# A nanobody against a Bauldia monooxygenase, substitution by substitution

The surface this nanobody covered on its target, a monooxygenase from Bauldia sp., was built from two stretches of chain. One ran from the end of a strand through a largely nonpolar loop and into a helix. The other, far along the sequence, included a lysine and a threonine near a helix end and the loop beyond them.

Target sequence: MRQTICFTIPLLPGATDVDRDEMLACWRGDRATQHRASRARHGITREATWIQQTPMGDVAIVLLESDDLAASLSGIAASDEPFDAWFRSHVKTVHGVDLAAGMHLPEQILDYAA

Starting nanobody (VHH): QVQLQESGGGLVQAGGSLRLSCAASGTDFSTKVAGWYRQAPGKEREFVATITSDGGTLYADSVKGRFTISRDNAKNTVYLQMNSLKPEDTAVYYCAVFEYGGYLKPYWGQGTQVTVSS

All structures and binding outcomes here were computed, and none was measured. Residues are numbered sequentially along each chain, not by an antibody scheme.

In the starting model, the binder's Val33, Tyr37, Phe47, Phe98, Tyr100 and Leu104 spread over the target's Pro10 to Gly14 segment, with Tyr100 also reaching target Val97. In CDR2, Thr52, Asp54 and Leu58 covered the target's Ala15, Val18, Lys92 and Thr93. A script chose the substitutions and made each candidate from the current lead, meaning the best design so far, initially the starting nanobody.

## Candidate 1: V33I

The binder's Val33, in CDR1, rested against target Leu12. Under V33I, predicted affinity moved sharply downward, and no reliable pose emerged. Isoleucine is just as nonpolar and only one carbon larger, which suggested a position with little room to spare.

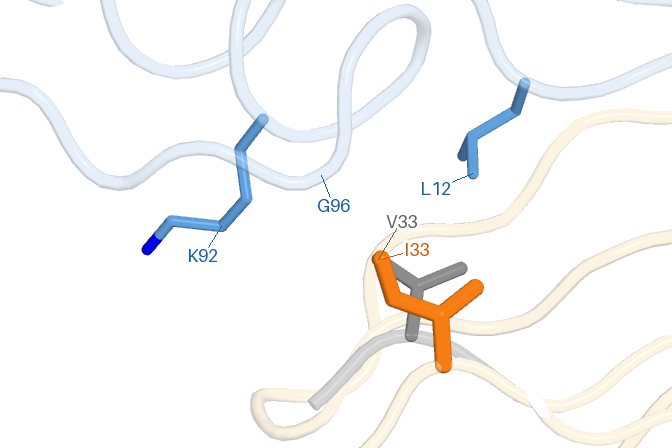
V33I near target Leu12, Lys92 and Gly96, with the old side chain gray, the new one orange and target residues blue, as in all the close-ups. These views use one predicted model apiece and draw its polar contacts as dashes; only those that persist from model to model count as bonds in the text.

## Candidate 2: D54I

Asp54, in CDR2, lay against target Lys92 and formed a salt bridge with it. Binding-wise, the D54I variant was predicted to be severely impaired. Its placement was uncertain, but isoleucine cannot pair with a positive charge, so leaving the lysine without an acidic partner was the likely cost.

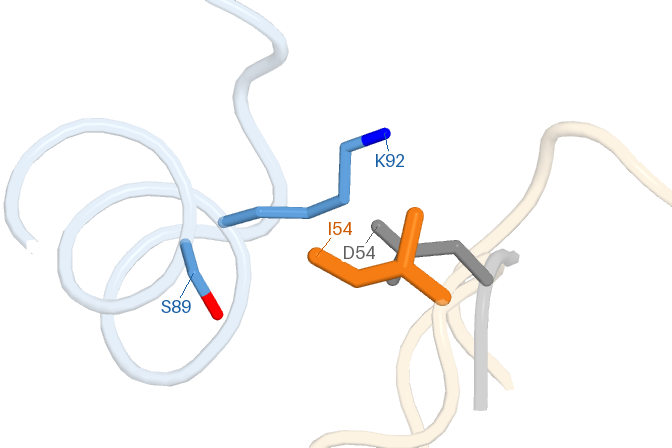
D54I with target Ser89 and Lys92.

## Candidate 3: T52V

Thr52, also in CDR2, sat against target Lys92 and Thr93. With T52V in place, the binder was expected to bind more loosely, and its pose was unresolved. Valine has nearly the shape of threonine but lacks the hydroxyl, which may have suited these polar neighbors or supported the binder's own loop.

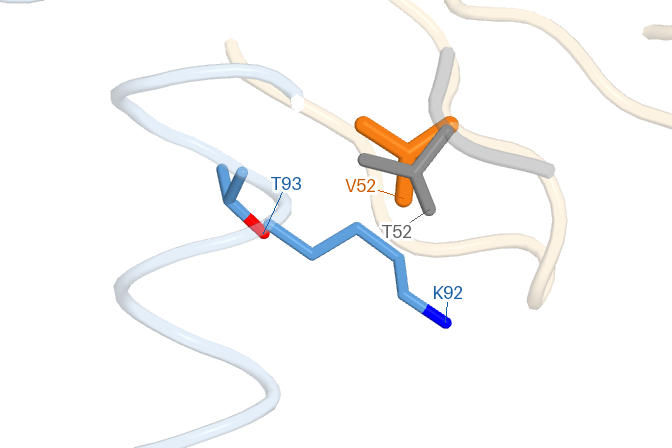
T52V beside target Lys92 and Thr93.

## Candidate 4: L58W

The binder's Leu58 covered a small patch formed by target Ala15, Val18 and Thr93. Carrying L58W, the binder underperformed the current lead in predicted binding by a wide margin. No dependable complex was found, and the large, rigid indole was probably too much for a spot that accommodated leucine.

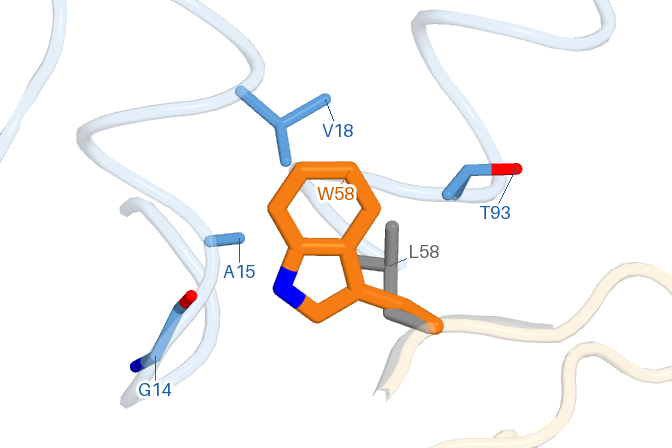
L58W laid onto the earlier design's pose, with target Gly14, Ala15, Val18 and Thr93.

## Candidate 5: V33L, Y100L and L104R

Val33 touched target Leu12, while in CDR3 Tyr100 met target Pro10 and Val97, and Leu104 met Pro10 and Leu12. Next to the current lead, the triple variant bound far worse in the prediction, with no trustworthy pose. Crowding at position 33 or an arginine facing nonpolar residues could explain that, but the three effects could not be separated.

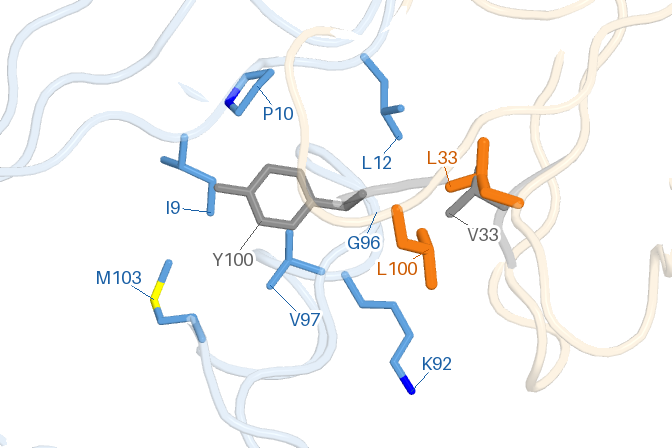
V33L and Y100L amid target residues including Pro10, Leu12 and Val97.

## Candidate 6: Y100E

Tyr100 spanned the two target stretches, contacting Pro10 and Val97. Under Y100E, computed affinity moved downward, and the binding geometry became uncertain. Glutamate is costly to pull out of water, and neither nonpolar residue would have offered it anything in return.

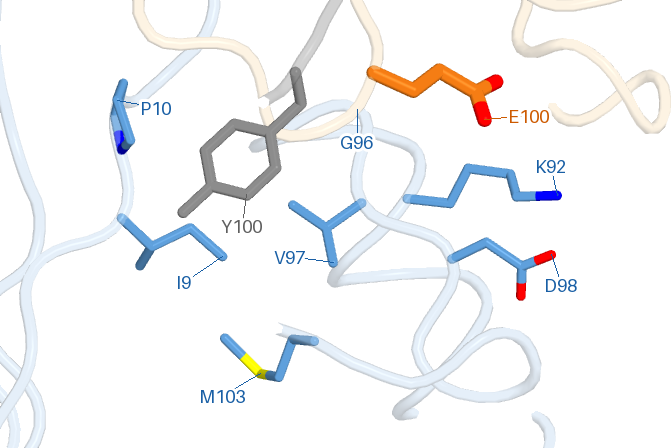
Y100E with target residues including Pro10, Val97 and Asp98.

## Candidate 7: T52L

This candidate returned to Thr52 and its contacts with target Lys92 and Thr93. In modelled binding, the T52L variant was badly impaired and could not be placed reliably. Leucine both removes the hydroxyl and adds bulk, which may be why it fared worse than valine.

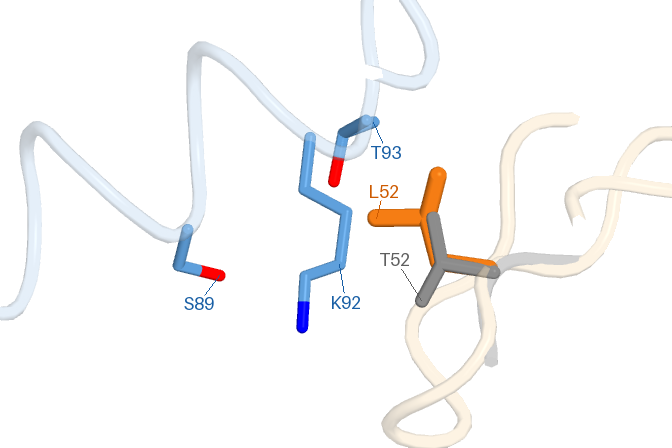
T52L overlaid on the earlier pose, near target Ser89, Lys92 and Thr93.

## Candidate 8: D54Q

Here Asp54, the salt-bridge partner of target Lys92, became glutamine. With D54Q in place, the binder was predicted to bind much more loosely, and no clear pose formed. Glutamine can hydrogen bond but is neutral, so polarity alone apparently could not stand in for the charge.

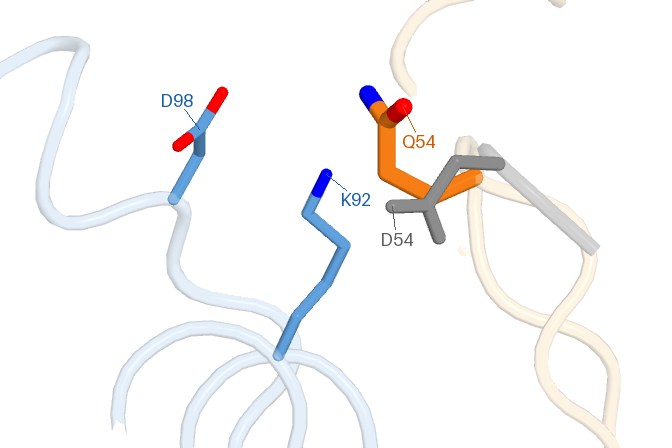
D54Q on the earlier design's pose, with target Lys92 and Asp98.

## Candidate 9: V33I, L58D and L104A

All three original residues made packing contacts: Val33 with target Leu12, Leu58 with Ala15, Val18 and Thr93, and Leu104 with Pro10 and Leu12. The binder carrying these substitutions fell far short of the current lead in predicted binding and lacked a credible pose. V33I had already done that alone, so little could be learned about the other two.

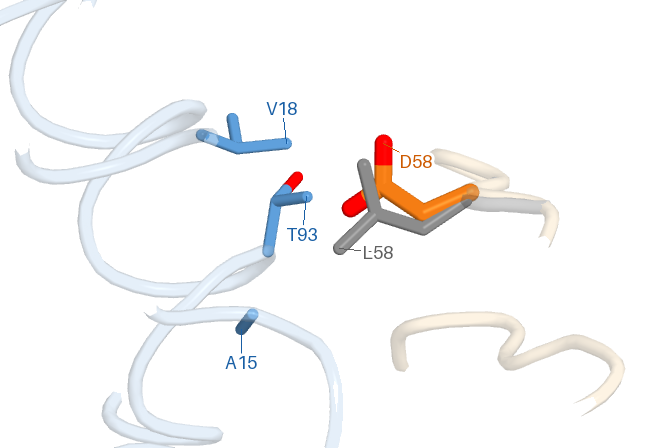
L58D superimposed on the earlier pose, facing target Ala15, Val18 and Thr93.

## Candidate 10: D54S

Serine took the place of Asp54 opposite target Lys92. Next to the current lead, the D54S variant was computed to bind far worse, and its position on the target was uncertain. A small neutral residue fared no better than the larger ones, again implicating the missing charge.

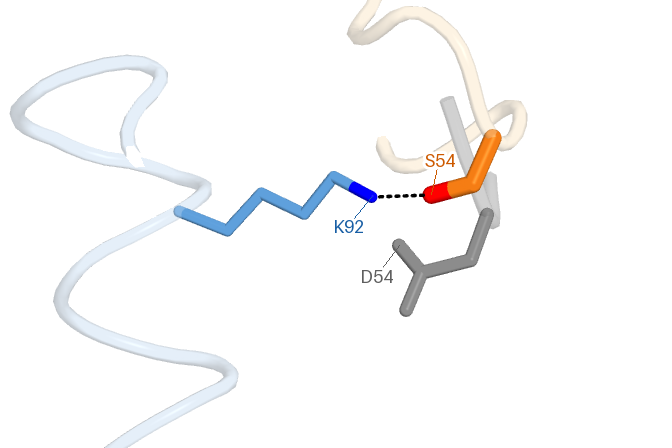
D54S and target Lys92.

## Candidate 11: Y100M

Tyr100, lying against target Pro10 and Val97, became methionine. Under Y100M, predicted affinity moved upward, and this candidate became the current lead.

Met100 itself kept no consistent contact with the target. Instead, the binder's Gly102 gained a backbone-to-backbone hydrogen bond with target His95, and its Tyr103 settled against target Val97. The benefit therefore seemed indirect, with a flexible, uncharged side chain perhaps letting CDR3 lie differently.

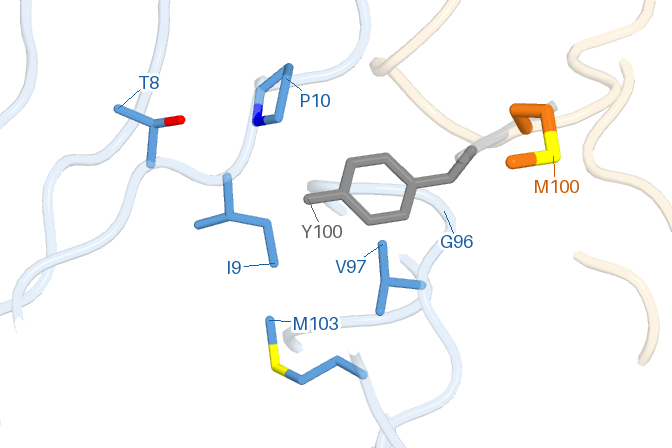
Y100M among target residues including Pro10, Gly96 and Val97.

## Candidate 12: D54S with Met100 present

In the current lead, Asp54 still paired with target Lys92. Binding-wise, the D54S variant of this design was predicted to be heavily impaired, with no convincing pose. The change in CDR3 had evidently not relieved the need for an acid near the lysine.

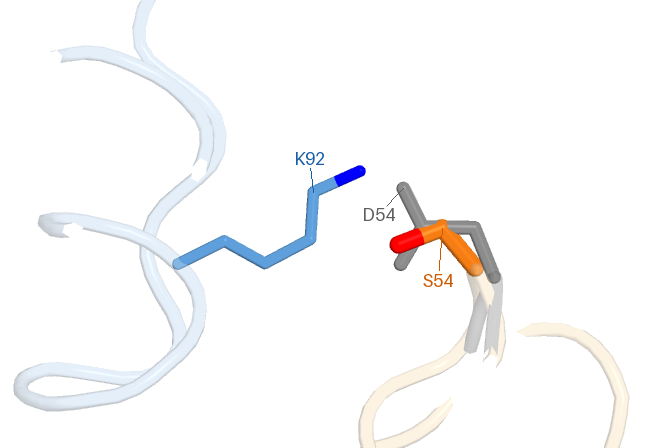
D54S laid onto the earlier design's pose, beside target Lys92.

## Candidate 13: P106E

Pro106, at the end of CDR3, had no persistent contact with the target. With P106E in place, the binder was predicted to bind more tightly, and it took over as the current lead.

Glu106 only grazed target Pro13, but the pose shifted. Met100 now packed against target Pro10 and Val97, and Leu104 against Pro10. The Gly102 hydrogen bond to target His95 disappeared, as did contacts of Tyr103 with target Ile9 and Pro10. Glutamate's own contact hardly explained the gain. Since proline restricts the backbone, removing it may have let the loop reseat.

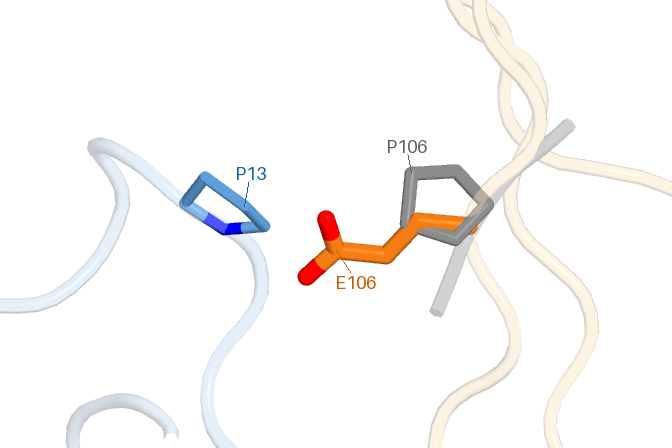
P106E next to target Pro13.

## Candidate 14: S53D, D54A and M100Y

The binder's Ser53 just brushed target Lys92, Asp54 held the salt bridge to it, and Met100 lay on target Pro10 and Val97. Carrying all three substitutions, the binder outperformed the current lead in predicted binding and replaced it, with Glu106 retained.

Ala54 made no lasting contact, but Asp53 took over the salt bridge. Target Lys92 also gained a hydrogen bond from the backbone of binder Thr31 and a packing contact with Val33. The restored Tyr100 covered the same two residues as methionine had. No single substitution could be credited, but the result suggested that Asp54 was dispensable once a neighbor supplied the charge.

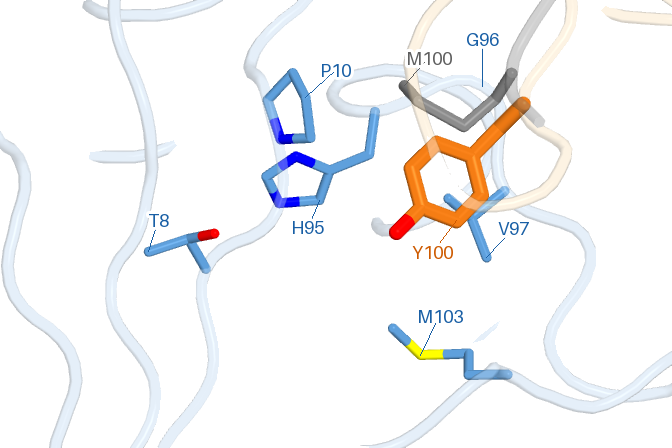
M100Y with target residues including Pro10, His95 and Val97.

## Candidate 15: V33P, T52G and F98M

Val33 now touched target Leu12 and Lys92, Thr52 met Lys92 and Thr93, and Phe98 in CDR3 lay against Leu12 and Pro13. Next to the current lead, this variant was expected to bind far worse, and its pose was undetermined. Proline and glycine both alter backbone behavior, and methionine gives up a flat ring, so any of the three might have contributed.

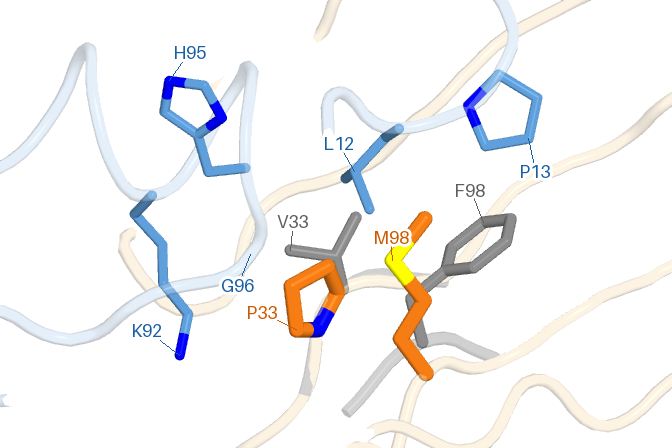
F98M and V33P overlaid on the earlier pose, with target residues including Leu12, Pro13 and Lys92.

## Candidate 16: T52I, D53P and F98P

Thr52 packed against target Lys92 and Thr93, Asp53 supplied the salt bridge, and Phe98 covered target Leu12 and Pro13. Under these substitutions, computed affinity dropped steeply, and no reliable complex remained. Losing the acid was one plausible cause, confounded by the lost hydroxyl, the lost ring and two new prolines.

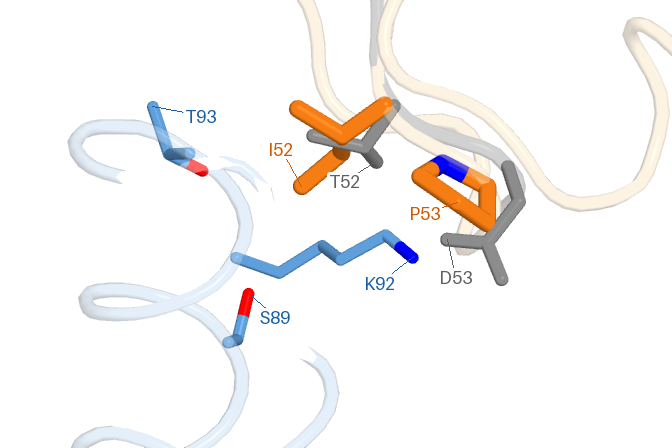
T52I and D53P on the earlier design's pose, near target Ser89, Lys92 and Thr93.

## Candidate 17: T31Q, T52S and D53W

All three positions engaged target Lys92: Thr31 through its backbone, Asp53 through charge, and Thr52 through packing that extended to Thr93. Binding-wise, the variant was predicted to be impaired.

Trp53 spread over target Lys92, Gly96, Val97 and Asp98, but Gln31 only skimmed Asp98, and Ser52 scarcely reached Lys92 and Thr93. The salt bridge, the backbone hydrogen bond and Val33's contact with the lysine were gone. Tryptophan's broad coverage apparently did not make up for these combined losses.

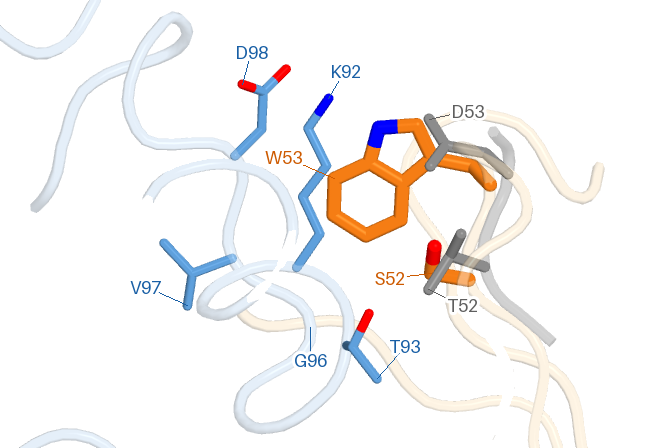
D53W and T52S with target Lys92, Thr93, Gly96, Val97 and Asp98.

## Candidate 18: V33A

Val33 contacted both target Leu12 and Lys92. With V33A in place, the binder was modelled to bind much more loosely. Ala33 still reached Leu12 but not Lys92, and the Thr31 backbone lost its hydrogen bond to that lysine. Taken with V33I, this suggested a snug site that alanine underfilled and isoleucine crowded.

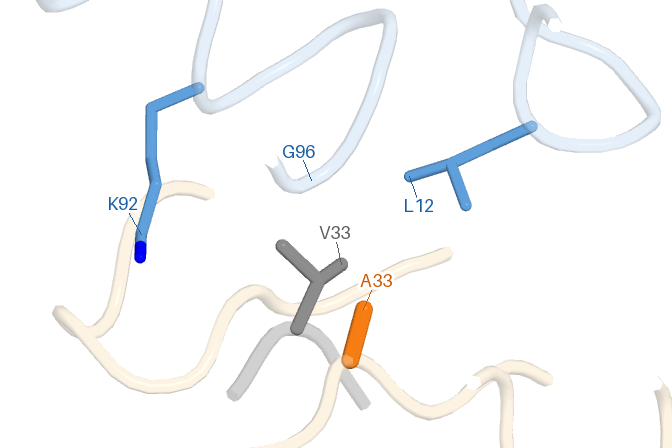
V33A with target Leu12, Lys92 and Gly96.

## Candidate 19: T31Q, V33Q and F98I

The Thr31 backbone bonded to target Lys92, Val33 touched Leu12 and Lys92, and Phe98 rested on Leu12 and Pro13. The binder carrying this trio trailed the current lead badly in predicted binding and had no dependable pose. A longer, polar residue at position 33 was a plausible cause, though it was not isolated.

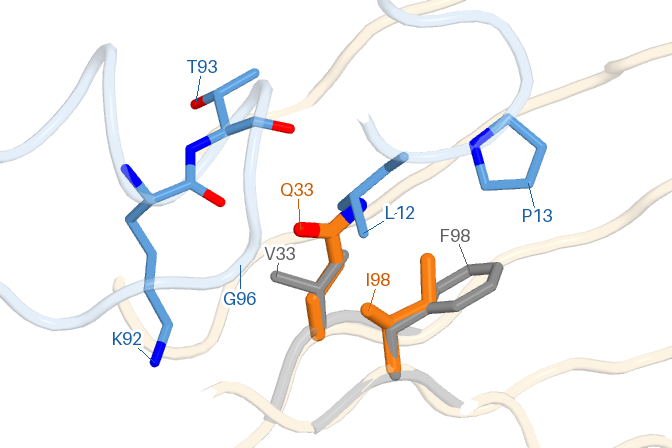
V33Q and F98I laid onto the earlier pose, with target residues including Leu12, Pro13 and Lys92.

## What this target wants from a binder

The best design overall was candidate 14, which differed from the start by S53D, D54A and P106E, position 100 having returned to tyrosine. It was predicted to bind far better than the starting nanobody, with moderate confidence in the modelled interface.

Final sequence: QVQLQESGGGLVQAGGSLRLSCAASGTDFSTKVAGWYRQAPGKEREFVATITDAGGTLYADSVKGRFTISRDNAKNTVYLQMNSLKPEDTAVYYCAVFEYGGYLKEYWGQGTQVTVSS

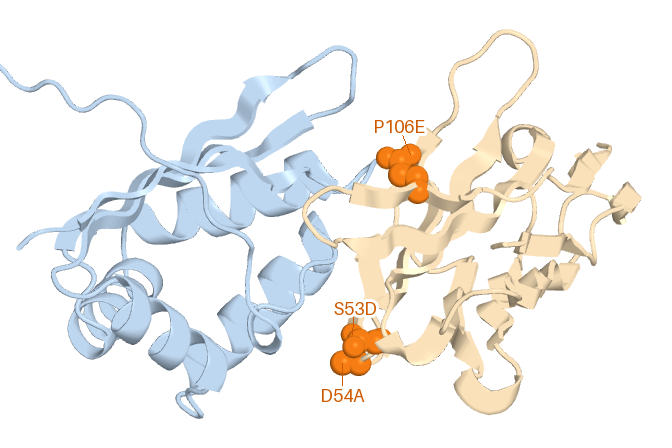
The final complex, with the target pale blue, the binder pale orange and the side chains that differ from the start as orange spheres.

The predictions favored an acidic partner for target Lys92, at binder position 54 or, in the best design, 53. Around that lysine they favored valine at 33, which also reached target Leu12, and threonine at 52, with the Thr31 backbone adding a hydrogen bond.

Elsewhere they favored mostly nonpolar cover: Leu58 on target Ala15, Val18 and Thr93, Phe98 on Leu12 and Pro13, Leu104 on Pro10 and Leu12, and tyrosine or methionine at 100 near Pro10 and Val97. Glutamate was preferred to proline at 106, probably for its effect on the loop. Phe98 and Leu104 were changed only in combinations, so their individual importance stayed uncertain. Two framework residues were never varied: Tyr37, which packed against target Pro13 and hydrogen bonded to its backbone, and Phe47, which lay on Gly14.

The predictions argued against leaving Lys92 without an acid, resizing position 33, putting aliphatic side chains at 52, placing tryptophan at 58, or introducing a negative charge at 100.